# Fitting a minibinder to a cupin's loop and strands

On one face of a cupin domain-containing protein from Pseudomonadota, a loop rich in leucine and proline lies beside strands bearing positively charged arginines. An 87-residue minibinder covered this surface, with its second helix along the loop, a connecting loop facing the strands, and its third helix reaching both.

Target sequence: MPIVQLSQAQQQTLSAPQDVGLPLSSPPSRIATHDAEPDAGVETGVWECTPGRWRRQIKNAEFCHFIQGRCRFIADSGEVFHIQAGDALYFPAHSEGIWEVDETVRKTYCLLP

Starting binder: QLSLAEQVIIAAEYFAELFERGGLPPTPRLSREDLRALYDSLRIFARILREGRPIPSPEDDPPDEYRMIIDFLRAYFREAGIPFPLD

In silico complex, binder last:
């Protein structure tokens, strides 16, 4: 496993945006990503999501740090996490809920085994 | 045995049929606006799957995405008191 660096993550060029998997608003939120080391088996990168509401399952445990924007994650338990730039979250594997994105969010993330 | 793609098609088309006939009530978790957004997406997903193409998903592999859609619709139908077509 190499050392991976996400230099200037706020300015990282991302993939073409794609509609989220299960949108609950119109127009759908769109996601763009940068995979920091796609061939090395390293699951870290930058992720961006445009405003909207959508259903998400988070399969792998994940630590992430939001560097831009404002949103909420409404867990299926009913617990609501209000998120803004500067906030970090740990998602246990198989977390499920709804994203509500108010202002385009950008985060760095690392998926954990 | 029905593939996950076939299950999504069945559930999505049934949802769309009921939506068009005014048979889908809002619930505490899904407003009328939410149901319209879901309807718009599920019609497209069913068409793509019938064409033999996978639904694009930036976050998940197709089997995981399809299972999530099926589970979400099943939960909605249960909350709405409508029998789910795959049960």
């Amino acid at each position: 496993m190499p050392i991976v660096q996400l230099s200037q993550a706020q300015q990282q060029t991302l993939s073409a945006p794609q509609d989220v998997g299960l949108p609950l608003s119109s127009p759908p939120s769109r996601i763009a990503t940068h995979d920091a080391e796609p061939d090395a088996g390293v699951e870290t990168g930058v992720w961006e999501c445009t405003p909207g509401r959508w259903r998400r399952q988070i399969k792998n445990a994940e630590f992430c740090h939001f560097i831009q924007g404002r949103c909420r994650f409404i867990a299926d338990s009913g617990e609501v996490f209000h998120i803004q730039a500067g906030d970090a979250l740990y998602f246990p594997a198989h977390s499920e809920g709804i994203w509500e994105v108010d202002e385009t969010v950008r985060k760095t993330y690392c998926l954990l085994p | 045995q029905l593939s996950l793609a076939e299950q999504v098609i069945i559930a999505a088309e049934y949802f769309a049929e009921l939506f068009e006939r005014g048979g889908l009530p809002p619930t505490p978790r899904l407003s009328r606006e939410d149901l319209r957004a879901l309807y718009d997406s599920l019609r497209i997903f069913a068409r793509i799957l019938r064409e033999g193409r996978p639904i694009p998903s930036p976050e998940d592999d197709p089997p995981d995405e399809y299972r999530m859609i099926i589970d979400f619709l099943r939960a909605y139908f249960r909350e709405a008191g409508i029998p789910f077509p795959l049960d």

Every structure and binding outcome here came from a prediction model, with nothing measured experimentally. Each round altered the current lead, meaning the best design so far, and was judged against it.

## Round 1: E59Q and D64W

Binder E59, in the connecting loop, touched target I31 and W47 and formed a salt bridge with R56. Binder D64, on helix 3, met target Q57 and paired with K59. With both replaced, the model judged binding more likely, and the variant became the lead.

Q59 hydrogen-bonded to target R56, while W64 lay against target Q57, K59 and H94 and bonded to the Q57 backbone. The broad ring may have outweighed the lost charge pairing, though neither change was tested alone.

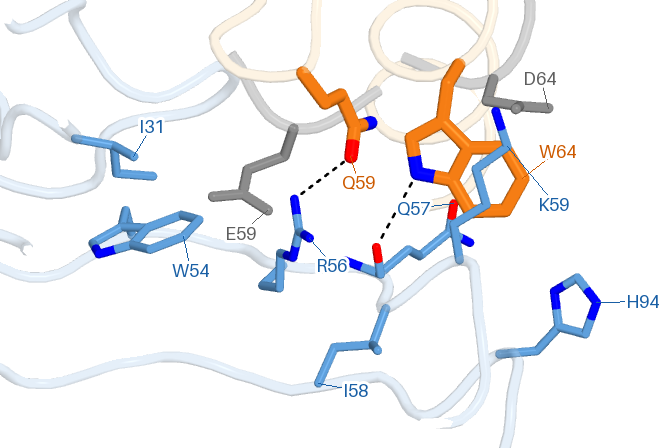
D64W and E59Q near target R56, Q57 and H94, with old side chains gray, new ones orange and target residues blue. Only one of the repeated predictions is pictured each time, with dashes for its possible hydrogen bonds; the text follows the consensus of the predictions, so the two can differ.

## Round 2: S41Q and L42V

On helix 2, S41 rested on target P23 and L42 grazed target L22. This pair left the design less likely to bind, by the model.

Q41 gained hydrogen bonds to target D19 and the V20 backbone, but V42 made no lasting contact and binder M68 lost target R55. Extra hydrogen bonds need not improve an interface.

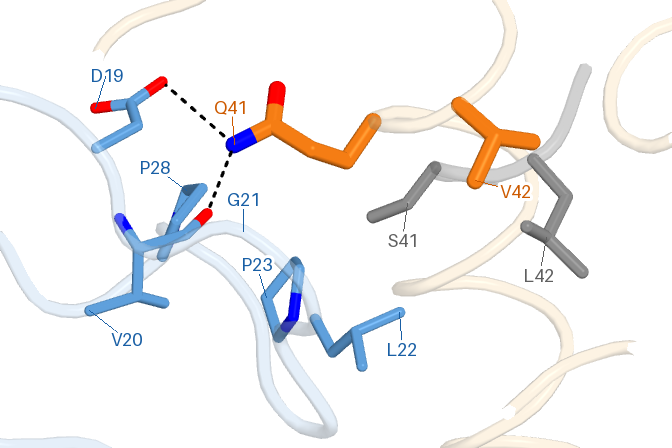
S41Q and L42V beside target D19, V20, L22 and P23.

## Round 3: L30D and S41V

Binder loop residue L30 leaned on target L24, and S41 on neighboring P23. Predicted binding became far less likely.

The model could not place the binder reliably. Putting a charge beside a greasy leucine is one possible cause.

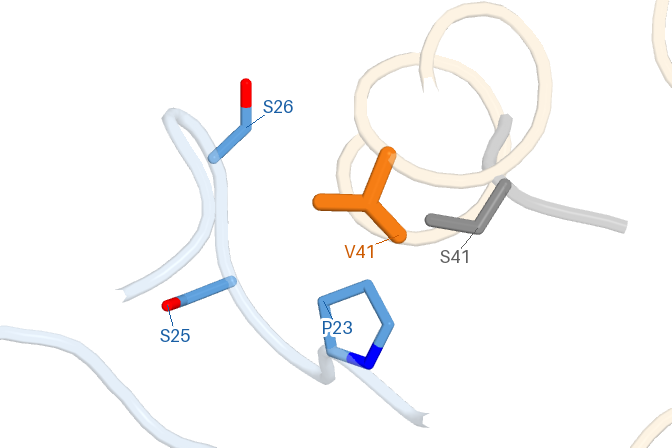
S41V near target P23, S25 and S26.

## Round 4: D34Y and P58T

D34, on helix 2, paired with target R53, while the binder's loop residue P58 touched target I31. The model rated this variant far less likely to bind.

No dependable pose emerged. Removing the acid or loosening the proline-stiffened loop could each have contributed.

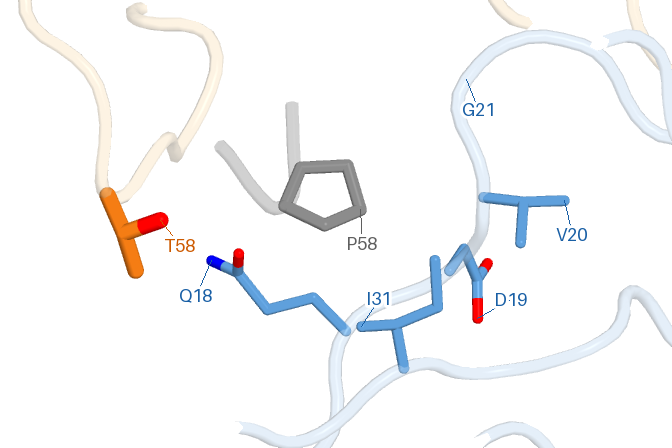
P58T laid onto the earlier design's pose, near target Q18 and I31.

## Round 5: W64F and F72M

Binder W64 covered target Q57, K59 and H94, and F72, farther along helix 3, touched target L22, L24 and R55. Binding was less likely in the prediction, so the lead stayed.

F64 still lay against target Q57, but its ring had no donor for the backbone hydrogen bond. M72 lost target L24. Either loss may have mattered.

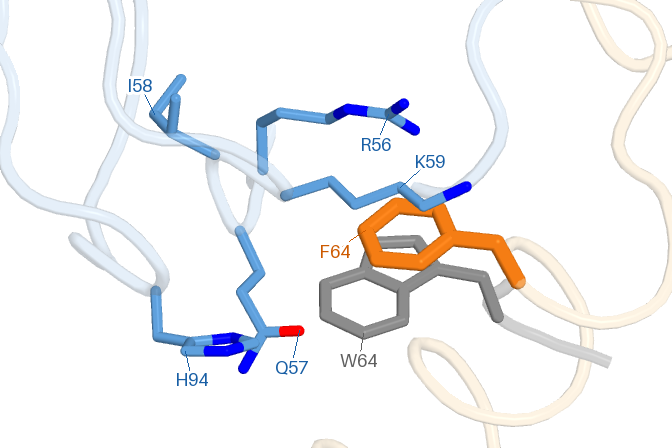
W64F among target R56, Q57, K59 and H94.

## Round 6: D34E and Q59E

Binder D34 held its salt bridge to target R53, and Q59 its hydrogen bond to target R56. With glutamate at both positions, the design was far more likely to bind, by the model, and took the lead.

The longer E34 kept target R53 and also reached L24, while E59 restored the salt bridge to target R56. Acids plausibly suit these arginines, which suggests that tryptophan drove the gain in round 1.

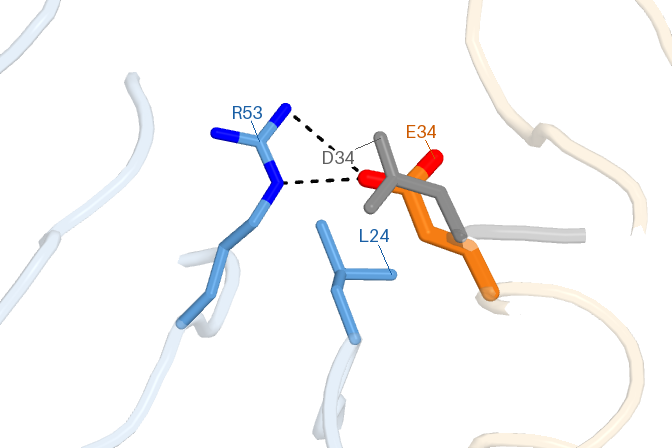
D34E beside target L24 and R53.

## Round 7: A16V and W64E

A16, on helix 1, had no lasting target contact, while W64 sat against target Q57, K59 and H94. The model found binding far less likely.

V16 stayed out of contact. E64 paired with target K59 but gave up Q57 and H94, and binder D61 lost its own bridge to that lysine. The new acid apparently displaced an existing partner while sacrificing the ring's coverage.

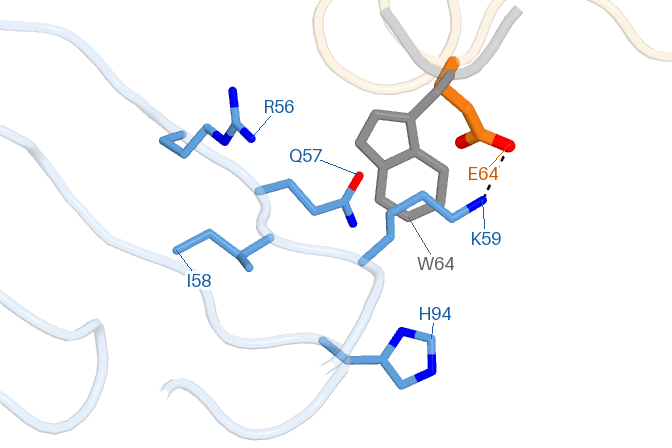
W64E near target Q57, K59 and H94.

## Round 8: A37F, F45Y, W64L and F72I

On helix 2, A37 touched target L24 and S25, and F45 target G21. On helix 3, W64 covered the patch around target Q57, and F72 met target L22 and R55. The combination was computed to be far less likely to bind.

Its placement was uncertain. Phenylalanine may have crowded alanine's small site, but the changes cannot be separated.

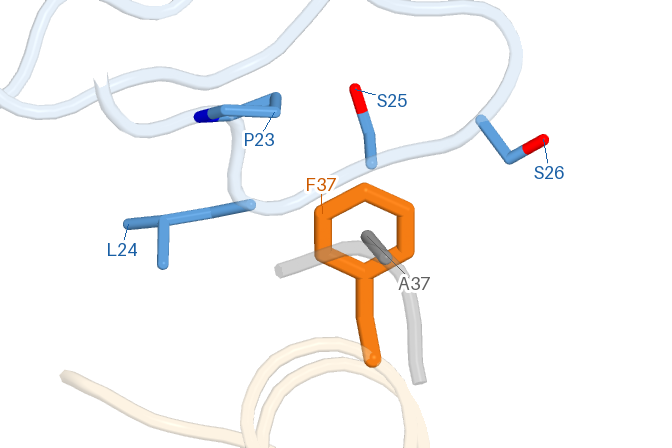
A37F beside target P23, L24 and S25.

## Round 9: R29F, A37V, L38I and F45K

Binder loop residue R29 sat near the similarly charged target R55. Along the target loop, binder A37 touched L24 and S25, binder L38 touched L22, and binder F45 touched G21. By the model, the new design was more likely to bind, and all these changes were kept.

F29 made no lasting contact, V37 added target P23, I38 shifted to target L24, and K45 hydrogen-bonded to the target G21 backbone. Less repulsion and a closer fit to the loop are both plausible reasons.

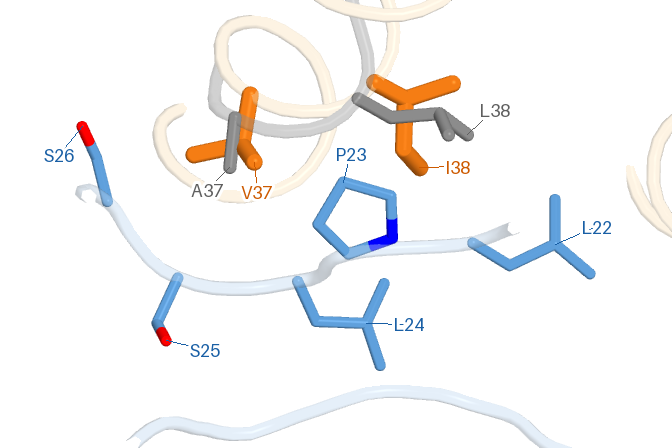
A37V and L38I along target L22 through S26.

## Round 10: K45L and P58N

Binder K45 bonded to target G21, and P58 rested on target Q18 and I31. Replacing them made modelled binding far less likely.

Neither new residue held the target. Binder E59 also lost target W47, and D60 its bridge to target R56, suggesting that proline had helped position the acidic loop.

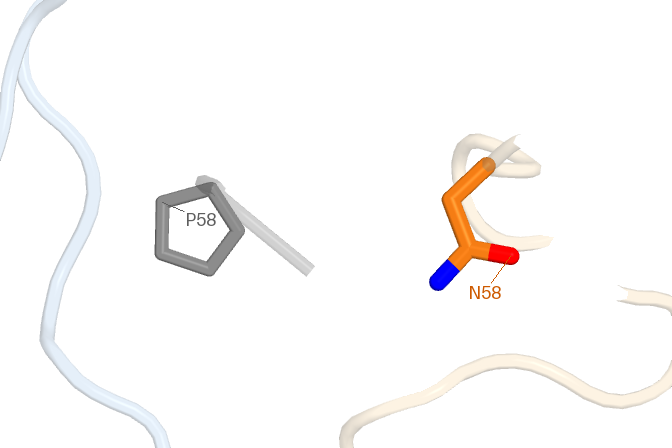
P58N, with the old binder laid onto the new pose.

## Round 11: D60Y and W64Y

Binder loop residue D60 paired with target R56, and W64 bonded to the target Q57 backbone. The model considered the double tyrosine variant less likely to bind.

Y60 lay against target R56 and K59 and bonded to the latter's backbone, but Y64 kept only target K59. The additions apparently did not repay the lost charge pairing and hold on Q57.

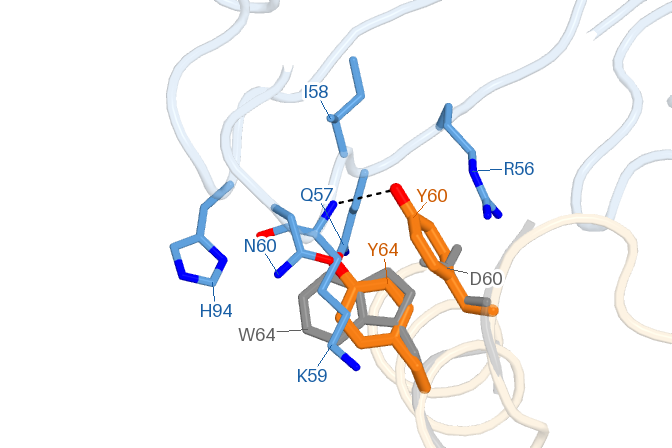
W64Y and D60Y near target R56, Q57 and K59.

## Round 12: E34F, E59L, E65N and M68E

Binder E34 and E59 paired with target R53 and R56, respectively. On helix 3, E65 brushed target G21 and M68 nestled against target L22, R56 and Q57. This design was far less likely to bind in the prediction.

The model settled on no trustworthy arrangement, perhaps because the arginines lost acidic partners while a charge entered a partly greasy site.

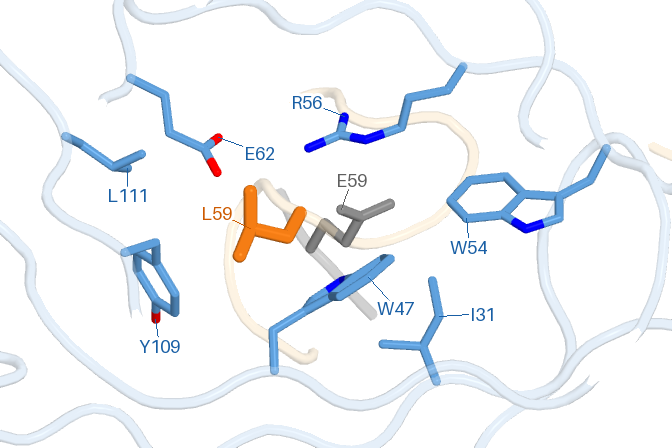
E59L near target I31, W47 and R56.

## Round 13: V37R and F72T

Binder V37 fitted against target P23, L24 and S25, and F72 against target L22 and R55. The predicted chance of binding fell sharply.

There was no reliable pose to inspect. Both changes traded hydrophobic side chains for polar ones, probably a poor match for the target loop.

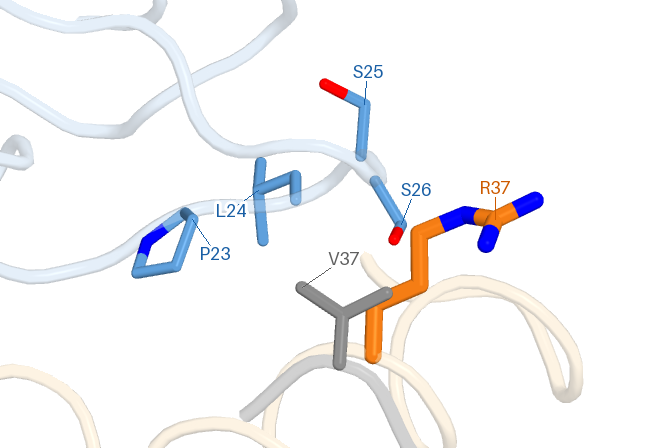
V37R beside target P23, L24 and S25.

## Round 14: L30Y and D71S

Binder L30 now only skimmed target L24, as D71, on helix 3, did target Q57. The variant came out less likely to bind, by the model.

Y30 touched target L24 and hydrogen-bonded to R55, and S71 bonded to target E96. However, binder E59 lost target W47 and its close fit against R56, which may have outweighed those gains.

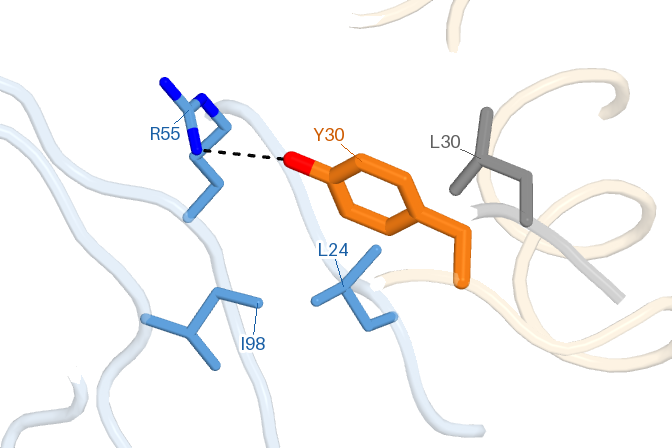
L30Y among target L24, R55 and I98.

## Round 15: I38W and W64Y

Binder I38 rested on target L24, and W64 on target Q57, K59 and H94. The model made binding far less likely for this pair.

W38 reached target L22 and bonded to the P23 backbone. Y64 kept the target Q57 backbone bond but lay against only K59, and binder E59 again lost target W47. Extra bulk on helix 2 may have shifted the fit.

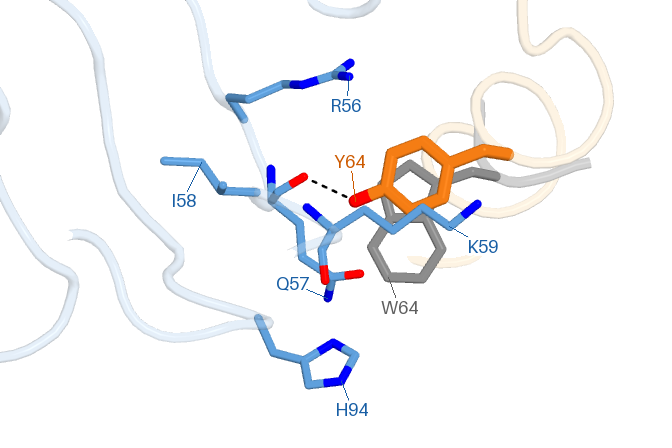
W64Y beside target Q57, K59 and H94.

## Round 16: W64H and D71N

Binder W64 both covered and hydrogen-bonded to target Q57, which D71 scarcely reached. The variant was about as likely to bind, by the model, and the current lead remained.

H64 kept both interactions with target Q57 and still touched K59, while N71 made no lasting contact. Target H94 was no longer covered, so that contact may be dispensable. Binder E59 also loosened from target W47 and R56, so that slippage alone may not explain earlier setbacks.

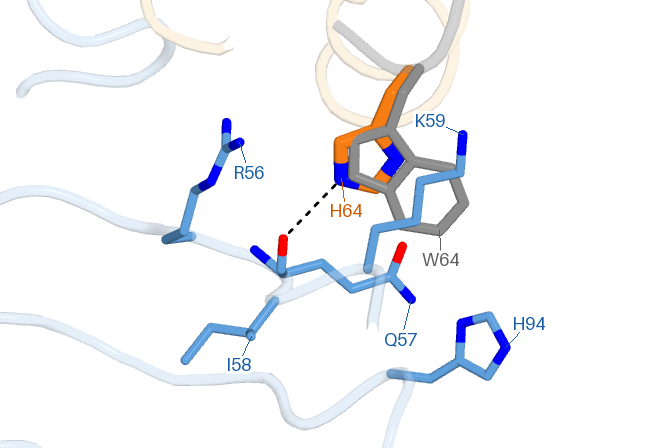
W64H near target Q57, K59 and H94.

## Round 17: K45A and D60A

Binder K45 bonded to the target G21 backbone, and D60 paired with target R56. Trimming both left the design less likely to bind in the model.

Neither alanine held the target, and binder E59 lost target W47. The methyl groups presumably lacked the reach and polarity these sites reward.

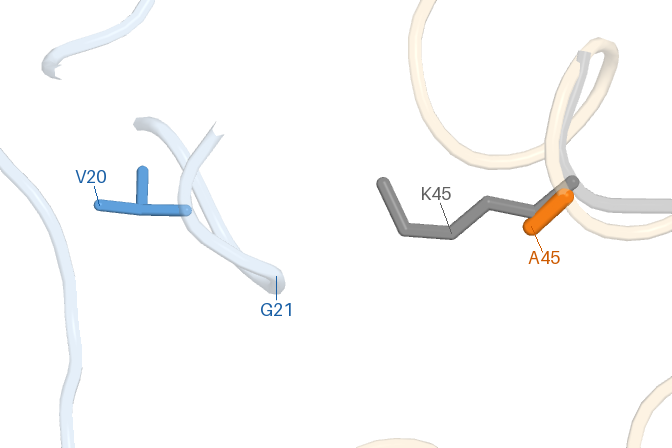
K45A beside target V20 and G21.

## What this target wants from a binder

The best design came from round 9 and was predicted to be far more likely to bind than the start, with a confidently modelled interface. It carried R29F, D34E, A37V, L38I, F45K and D64W.

Final binder: QLSLAEQVIIAAEYFAELFERGGLPPTPFLSREELRVIYDSLRIKARILREGRPIPSPEDDPPWEYRMIIDFLRAYFREAGIPFPLD

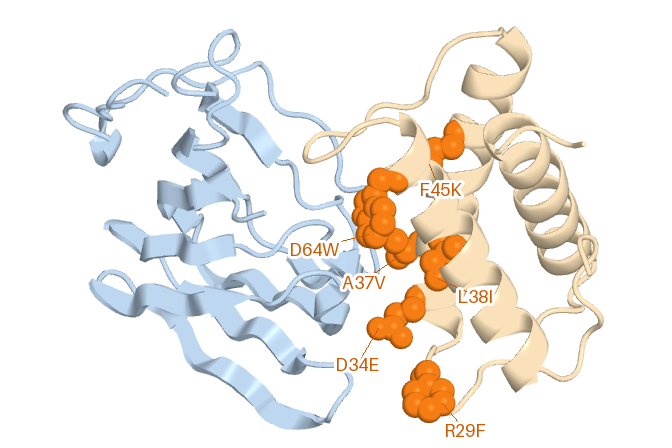
The final complex, with the target pale blue, the binder pale orange and side chains that differ from the start as orange spheres.

Against the target loop from G21 to S25, the predictions favored hydrophobic binder residues V37, I38, M68 and F72, alongside small S41 and a K45 that reached the backbone. Opposite target R53, R56 and K59, they favored acids: binder E34, E59, D60 and D61, with P58 possibly steadying the acidic loop. At binder position 64, they preferred a ring that both lay against target Q57 and bonded to its backbone, as tryptophan and histidine did.

The predictions disfavored variants that removed those acids, put very bulky residues at binder positions 37 or 38, or made the hydrophobic contacts polar. Because changes always came in groups, these preferences for individual positions remain inferences.